# Editing a minibinder against an Actinomycetes carbohydrate-binding protein

A valine flanked by two glutamines offers a small nonpolar foothold on a largely polar stretch of the target, a carbohydrate-binding protein from Actinomycetes. An 87-residue minibinder faces this site with its third and fourth helices. All structures and outcomes here are computed predictions about the interface, not measurements.

Target sequence: MIGASYYDEQSGTQVQRCTDSGCGQNIGYLTPGDYVAYADVDFGATPPASVTTRIASASTANGTLQYRLDSPAGPLVATVSAASTGGWQTWTSRTAAASGATGVHRLYLVATGGTGGDLANVNWFQFAR

Starting binder: GPFEGLLDAAPAAVRNDPEMQRIMKALRRMDRQIEAGEESPELLIWNLRGILGMVRRARRRSSDGEIRRFLDRADALIQAAIRRLQQ

A model of the two together, with the target as the first chain:
């Protein structure tokens, strides 16, 4: 499990107070093209099959969040819906298929799609085999 | 907020540059967060340091004099805001 707000680099995002259980702060203000990055993520020898993203959104833009390796445009690992959860602090867990991630990488979480505007708030994510 | 003057005075070269538009948006949002007074100083400093990283990366890549001057001013204002929050 990785706390999303504890990124090593951000472009266009900010953290805010989080109301999810056990959350101190979430990343927010993710608009298309914005990203956060995490150094030295070790996916191991067997690639994870899924990722669960703890997400809240009031966006109507039907955007997505992409997990990518080594750059904001790098190899795609998973795509997660950023569709509305009913509120910017209405938290739910969304599981998406993942593939292709082995070894140690810089992981990017990239906001994309939609018509502009904020897509989602993210508390944590967790890859599973 | 602390960035209002910088943002209001931004020249066309800055306003029309996509990377500068992202930095300006982040600073406007930071002004709103600070003014709302709902977040801890530690959280605000975390956000300011993140924006400082954006500013310094952009500064290293920029060759435009107006953009470099804007970024130098943003750097100074961000550092001043951090100092005030540490009081």
């Amino acid at each position: 499990m990785i706390g999303a707000s504890y990124y090593d680099e951000q472009s266009g995002t900010q953290v805010q107070r989080c109301t999810d259980s056990g959350c101190g702060q979430n990343i927010g203000y993710l608009t298309p093209g914005d990203y956060v990055a995490y150094a030295d993520v070790d996916f191991g020898a067997t690639p994870p099959a899924s990722v669960t993203t703890r997400i809240a959104s009031a966006s109507t833009a039907n955007g997505t969040l992409q997990y990518r390796l080594d750059s904001p445009a790098g190899p795609l690992v998973a795509t997660v819906s950023a569709a509305s959860t009913g509120g910017w602090q209405t938290w739910t867990s969304r599981t998406a298929a993942a593939s292709g991630a082995t070894g140690v990488h810089r992981l990017y979480l990239v906001a994309t799609g939609g018509t502009g505007g904020d897509l989602a708030n993210v508390n944590w994510f967790q890859f599973a085999r | 907020g602390p960035f209002e003057g910088l943002l209001d005075a931004a020249p066309a070269a800055v306003r029309n540059d996509p990377e500068m538009q992202r930095i300006m948006k982040a600073l406007r949002r930071m002004d709103r967060q600070i003014e709302a007074g709902e977040e801890s100083p530690e959280l605000l400093i975390w956000n300011l340091r993140g924006i400082l990283g954006m500013v310094r990366r952009a500064r290293r890549r920029s060759s435009d004099g107006e953009i470099r001057r804007f970024l130098d001013r943003a750097d100074a204002l961000i550092q001043a805001a951090i100092r005030r929050l540490q009081q």

Each variant edits the running best, which at first is the starting binder.

## Arg57 to Glu

Q: Is predicted binding lower or higher after editing Arg57 to Glu?

A: Lower. On binder helix 4, Arg57 forms a salt bridge with target Glu9 and a hydrogen bond to the backbone of target Gln10. With glutamate, the binder cannot be placed reliably, perhaps because the new negative charge repels Glu9. The starting binder remains the running best.

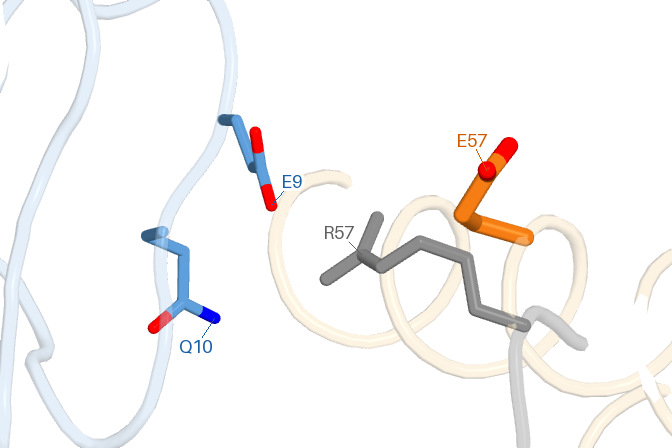
Arg57 to Glu beside target Glu9 and Gln10, with the old side chain gray, the new one orange and target residues blue. In every panel, a dashed line is a polar contact in that particular model; the description keeps to bonds found in a majority of the models.

## Met54 to Phe

Q: Is the interaction likely to be reinforced by Met54 to Phe?

A: No, likely undermined. Met54, on binder helix 4, rests against target Gln10, and the variant's position on the target is uncertain. A rigid ring may fit poorly where flexible methionine can adapt. Met54 stays.

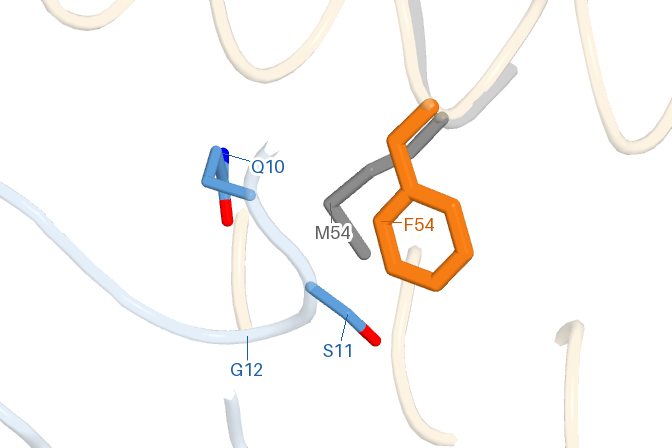
Met54 to Phe, with target Gln10, Ser11 and Gly12.

## Ile51 to Ala

Q: What would you expect Ile51 to Ala to do to binding strength, if anything?

A: Probably strengthen it. Ile51, on binder helix 4, only grazes target Gln10 and Gln14, and alanine grazes just Gln10. Elsewhere, binder Gln33 loses its hydrogen bond to the target Val15 backbone, and binder Trp46 stops packing against target Tyr7. These contacts do not explain the gain, though alanine may suit the helix better than beta-branched isoleucine. This becomes the running best.

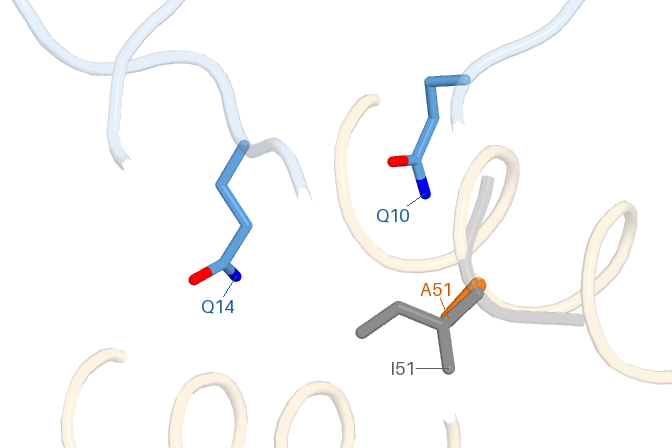
Ile51 to Ala, with target Gln10 and Gln14.

## Arg22 to Lys and Arg57 to His

Q: Gain, loss or no change from Arg22 to Lys together with Arg57 to His?

A: A predicted gain. On binder helix 3, Lys22 keeps arginine's salt bridge with target Asp34 and a hydrogen bond to target Ser11, trading a bond to that serine's backbone for packing against it. His57 gives up the contacts with target Glu9 and Gln10, and binder Trp46 loses a hydrogen bond to the target Ser5 backbone. Neither edit can take the credit alone, but the Glu9 salt bridge appears dispensable. Both are carried forward.

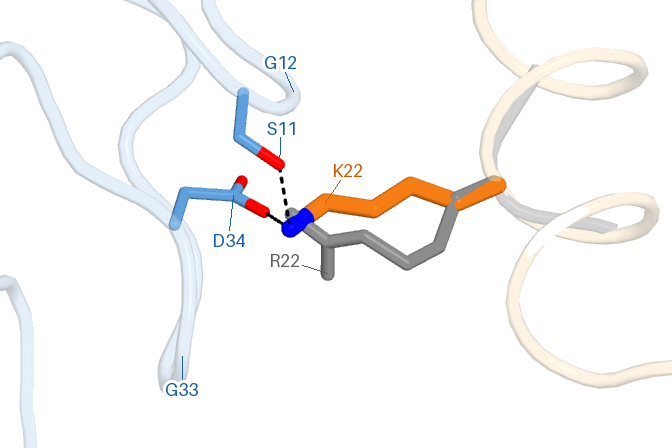
Arg22 to Lys, with target Ser11, Gly12, Gly33 and Asp34.

## Trp46 to Tyr and Asn47 to Trp

Q: Is modelled binding lower or higher after Trp46 to Tyr and Asn47 to Trp?

A: Much lower. On binder helix 4, Trp46 lies against target Tyr6, Val15 and Gln25 and hydrogen-bonds to Tyr7. Its neighbour Asn47 meets target Gln14 and bonds to the Val15 backbone. The variant finds no dependable placement. A smaller ring at 46 may cover too little, or a bulky one at 47 may crowd the target strand. Neither edit is kept.

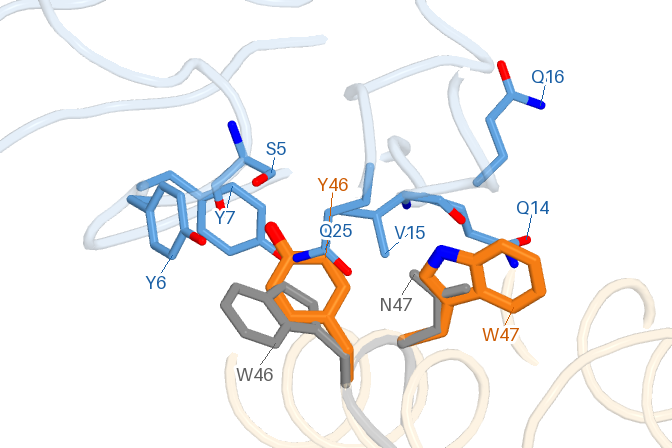
Trp46 to Tyr and Asn47 to Trp, laid onto the earlier design's pose near target Tyr6, Tyr7, Gln14 and Val15.

## Leu43 to Phe

Q: Is Leu43 to Phe likely to reinforce the interaction?

A: No, it likely undermines it severely. Leu43, on binder helix 4, nestles against target Val15, Gln16 and Arg17. Phenylalanine is also hydrophobic, yet it leaves the binding arrangement in doubt, suggesting that a broad, stiff ring is the wrong shape here. Leu43 stays.

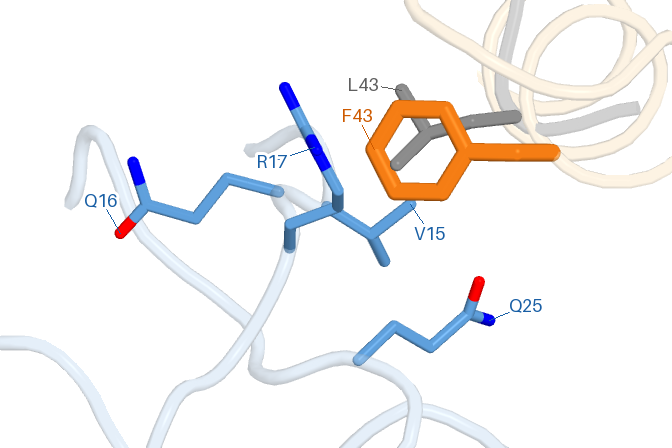
Leu43 to Phe, with target Val15, Gln16, Arg17 and Gln25.

## Arg29 to Glu

Q: What effect, if any, would you expect Arg29 to Glu to have on binding?

A: It probably weakens it greatly. From binder helix 3, Arg29 hydrogen-bonds to target Gln14 and the Gly12 backbone while lying against target Gln14 and Tyr29. No convincing complex emerges with glutamate, plausibly because it lacks both arginine's reach and its hydrogen-bond donors. The running best is unchanged.

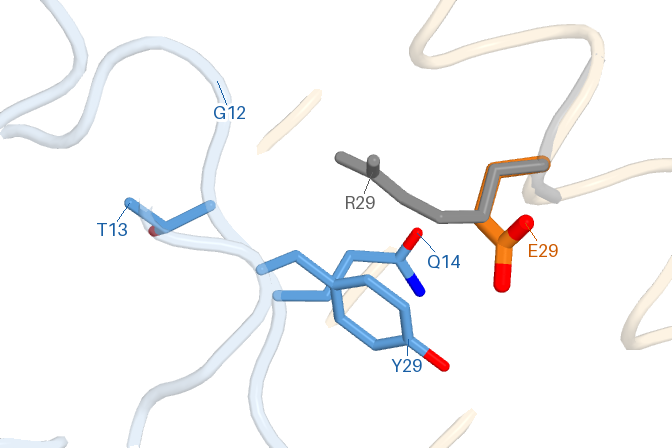
Arg29 to Glu, laid onto the earlier design's pose near target Gly12, Thr13, Gln14 and Tyr29.

## Ala51 to Leu

Q: Gain, loss or no change from Ala51 to Leu?

A: Essentially no predicted change. Like alanine, leucine only brushes target Gln10. Binder Gln33 gains contacts with target Gln14 and the Val15 backbone, and binder Trp46 bonds to the target Ser5 backbone, without clear benefit. Since leucine is as large as isoleucine, the earlier result here may reflect branching more than size. Ala51 stays.

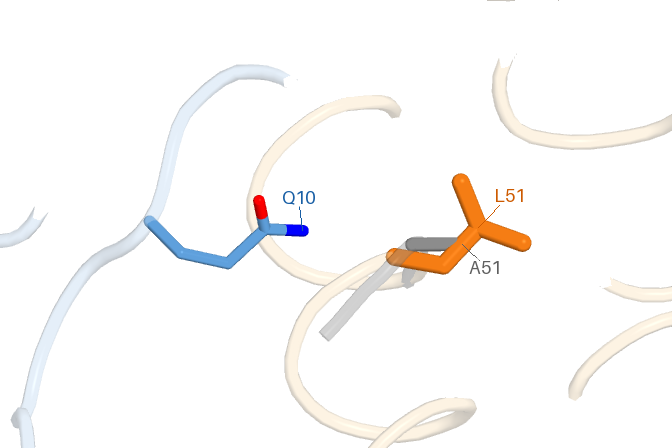
Ala51 to Leu, with target Gln10.

## Arg29 to Gly and Leu43 to Arg

Q: Is computed binding lower or higher after Arg29 to Gly and Leu43 to Arg?

A: Far lower. Gly29 loses arginine's hydrogen bonds and packing, and scarcely reaches target Gln14. Arg43 keeps leucine's partners and adds hydrogen bonds to target Gln25 and the Gly24 backbone. Binder Lys25 takes over the salt bridge to target Asp34 from binder Lys22 and bonds to the backbones of target Gly12 and Tyr29. The new contacts do not compensate. Losing Arg29 is a plausible cause, though the paired edits cannot be separated. Both are dropped.

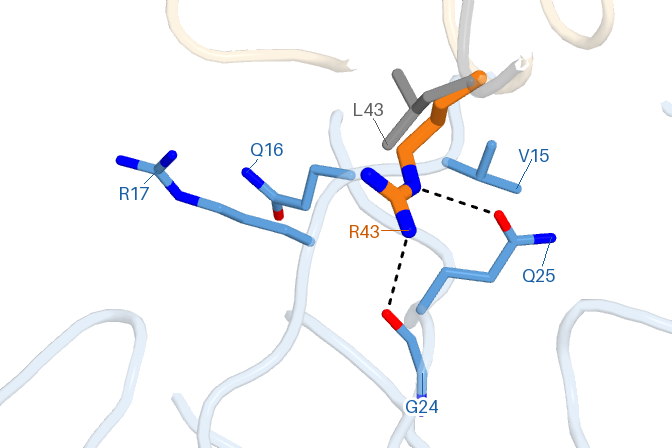
Leu43 to Arg, with target Val15, Gln16, Arg17, Gly24 and Gln25.

## Lys22 to Glu and Trp46 to Arg

Q: Is the interaction likely to be reinforced by Lys22 to Glu with Trp46 to Arg?

A: No, likely badly undermined. Binder Lys22 pairs with target Asp34, which glutamate could repel. Binder Trp46 covers target Tyr6 and Val15, a surface that may suit a charged, flexible chain less well. Either edit could explain why the variant has no well-defined place on the target, and neither is kept.

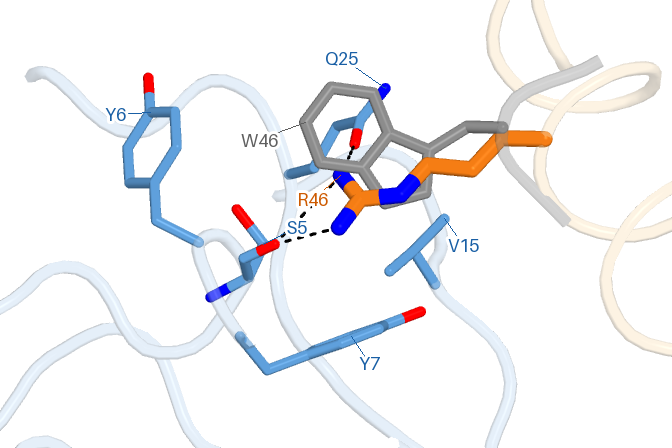
Trp46 to Arg, with target Ser5, Tyr6, Tyr7, Val15 and Gln25.

## Arg29 to Leu and Asn47 to Tyr

Q: What would you expect Arg29 to Leu and Asn47 to Tyr to do to binding, if anything?

A: Probably weaken it sharply. Binder Arg29 and Asn47 bond to the target backbone at Gly12 and Val15, respectively. Leucine's side chain cannot hydrogen-bond, and tyrosine may be too long to stand in for asparagine. The modelled complex is too uncertain to show new contacts, and both edits are set aside.

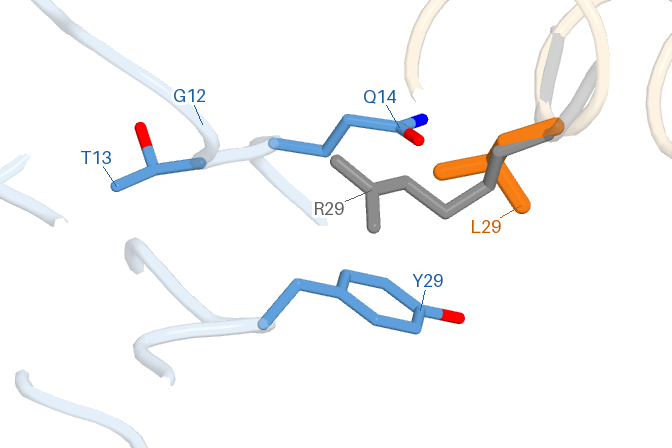
Arg29 to Leu, laid onto the earlier design's pose near target Gly12, Thr13, Gln14 and Tyr29.

## Arg29 to Pro

Q: Gain, loss or no change from Arg29 to Pro?

A: A large predicted loss. Proline cannot reproduce arginine's long reach to target Gly12, Gln14 and Tyr29, and it may also bend binder helix 3. The binder's placement becomes unreliable, and Arg29 stays.

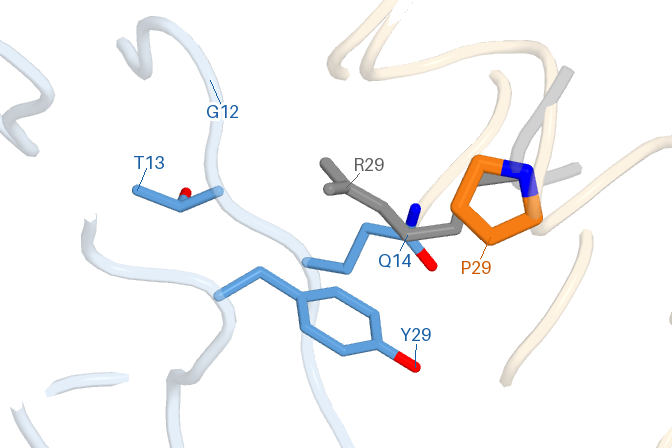
Arg29 to Pro, with target Gly12, Thr13, Gln14 and Tyr29.

## Ala26 to Gln

Q: Is predicted binding lower or higher after Ala26 to Gln?

A: Higher. Ala26, on binder helix 3, makes no lasting contact with the target. Glutamine settles against target Gly12 and hydrogen-bonds to the backbones of Gly12 and Thr13, so its length and amide seem to suit this exposed main chain.

Nearby, binder Gln33 trades its hydrogen bond to target Gln14 for packing there and a bond to the Val15 backbone. Binder Trp46 swaps its bond to target Tyr7 for one to the Ser5 backbone. This becomes the running best.

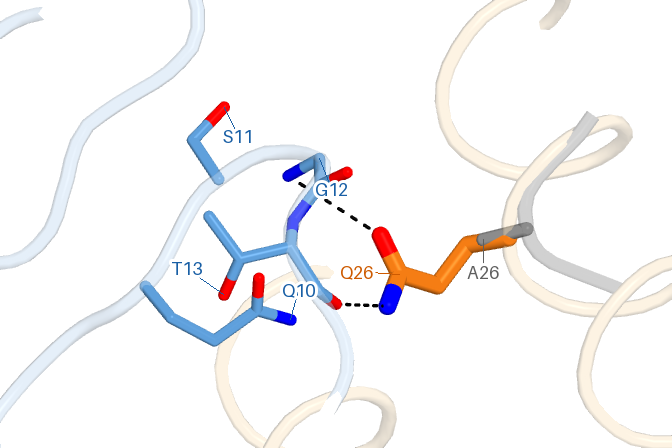
Ala26 to Gln, with target Gln10, Ser11, Gly12 and Thr13.

## Lys25 to Glu and Leu43 to Pro

Q: Are Lys25 to Glu and Leu43 to Pro likely to reinforce the interaction?

A: No, they likely undermine it heavily. Lys25, on binder helix 3, only skims target Thr31, whereas Leu43 sits against target Val15 and Gln16. Proline may remove that packing and distort helix 4, though the charge reversal could contribute too. No clear binding arrangement results, and neither edit is kept.

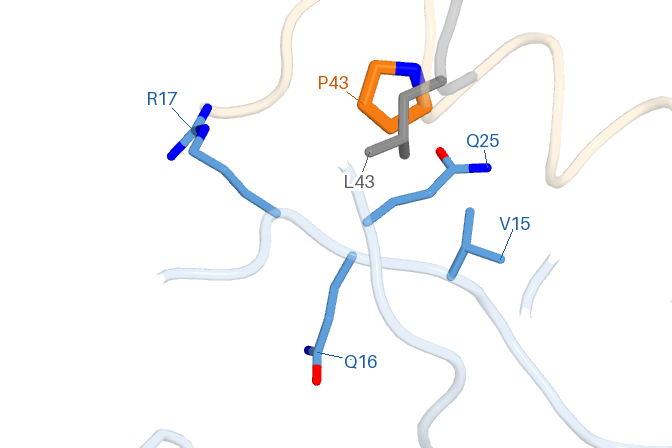
Leu43 to Pro, with target Val15, Gln16, Arg17 and Gln25.

## Leu43 to Asp

Q: What, if anything, should Leu43 to Asp do to binding strength?

A: Probably weaken it greatly. Leucine covers target Val15 and Gln16, and with aspartate the binder's position is unresolved. Burying a short, charged side chain against valine is likely costly, even with target Arg17 nearby. Leu43 stays.

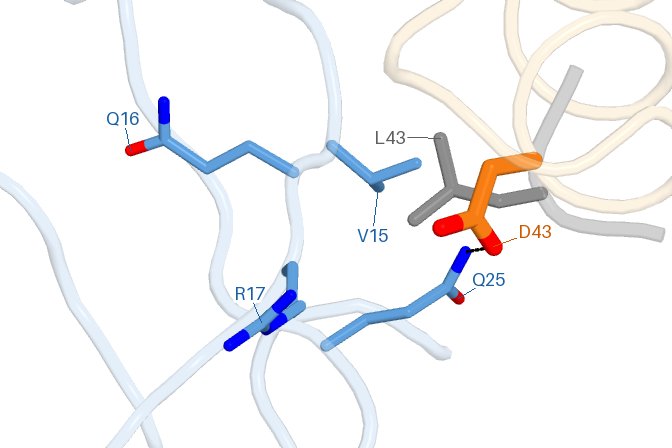
Leu43 to Asp, with target Val15, Gln16, Arg17 and Gln25.

## Asn47 to Ile

Q: Gain, loss or no change from Asn47 to Ile?

A: A large expected loss. Binder Asn47 fits against target Gln14 and Val15 and hydrogen-bonds to the Val15 backbone. Isoleucine yields no trustworthy complex, possibly because it leaves that backbone without a polar partner. The edit is dropped.

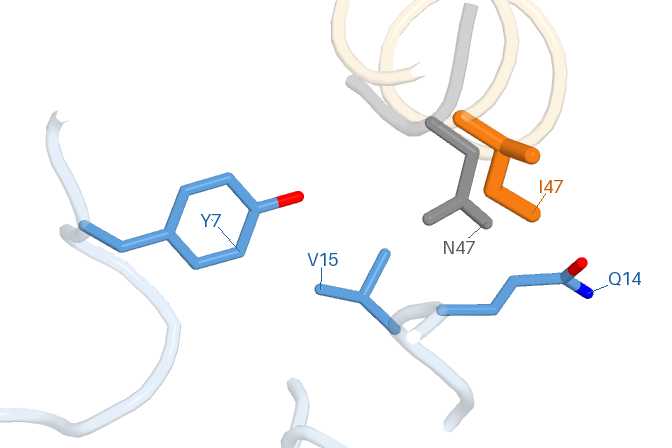
Asn47 to Ile, with target Tyr7, Gln14 and Val15.

## The resulting design

The overall best carries Arg22 to Lys, Ala26 to Gln, Ile51 to Ala and Arg57 to His. It is predicted to bind far better than the starting binder, and its interface is modelled with confidence.

Final binder: GPFEGLLDAAPAAVRNDPEMQKIMKQLRRMDRQIEAGEESPELLIWNLRGALGMVRHARRRSSDGEIRRFLDRADALIQAAIRRLQQ

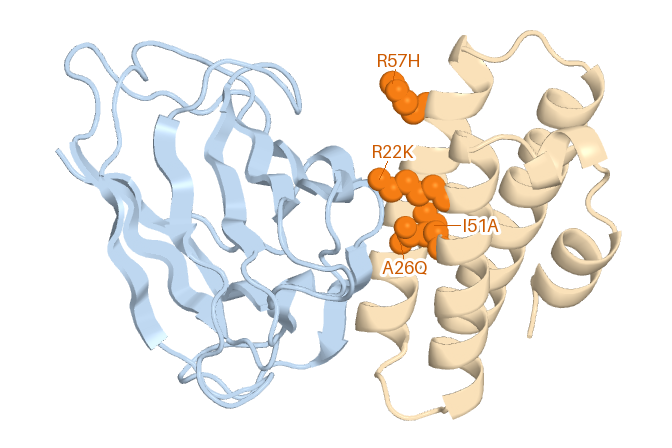
The whole final complex, with the target pale blue, the binder pale orange and side chains that differ from the start as orange spheres.

## What this target wants from a binder

The predictions favor polar side chains that reach the target's backbone from Gly12 to Val15. Binder Gln26, Arg29, Gln33 and Asn47 supply these hydrogen bonds, with a long donor preferred at 29 and a compact amide at 47.

They also favor nonpolar cover around target Val15, from an aliphatic Leu43 and a broad aromatic Trp46 on the binder. Flexible binder Met54 lies against target Gln10 and Ser11, and the binder's Gly50 backbone bonds to that same glutamine. Complementary charges complete the interface: binder Lys22 with target Asp34, and binder Glu39 with target Arg17. Binder position 51 accepts alanine or leucine.

On the binder, the predictions disfavor acidic residues at 29, 43 or 57, phenylalanine at 43 or 54, proline at 29 and isoleucine at 47. Every variant that replaces Arg29, Leu43, Trp46 or Asn47 is predicted to bind far worse, although Trp46 is only ever changed alongside another residue.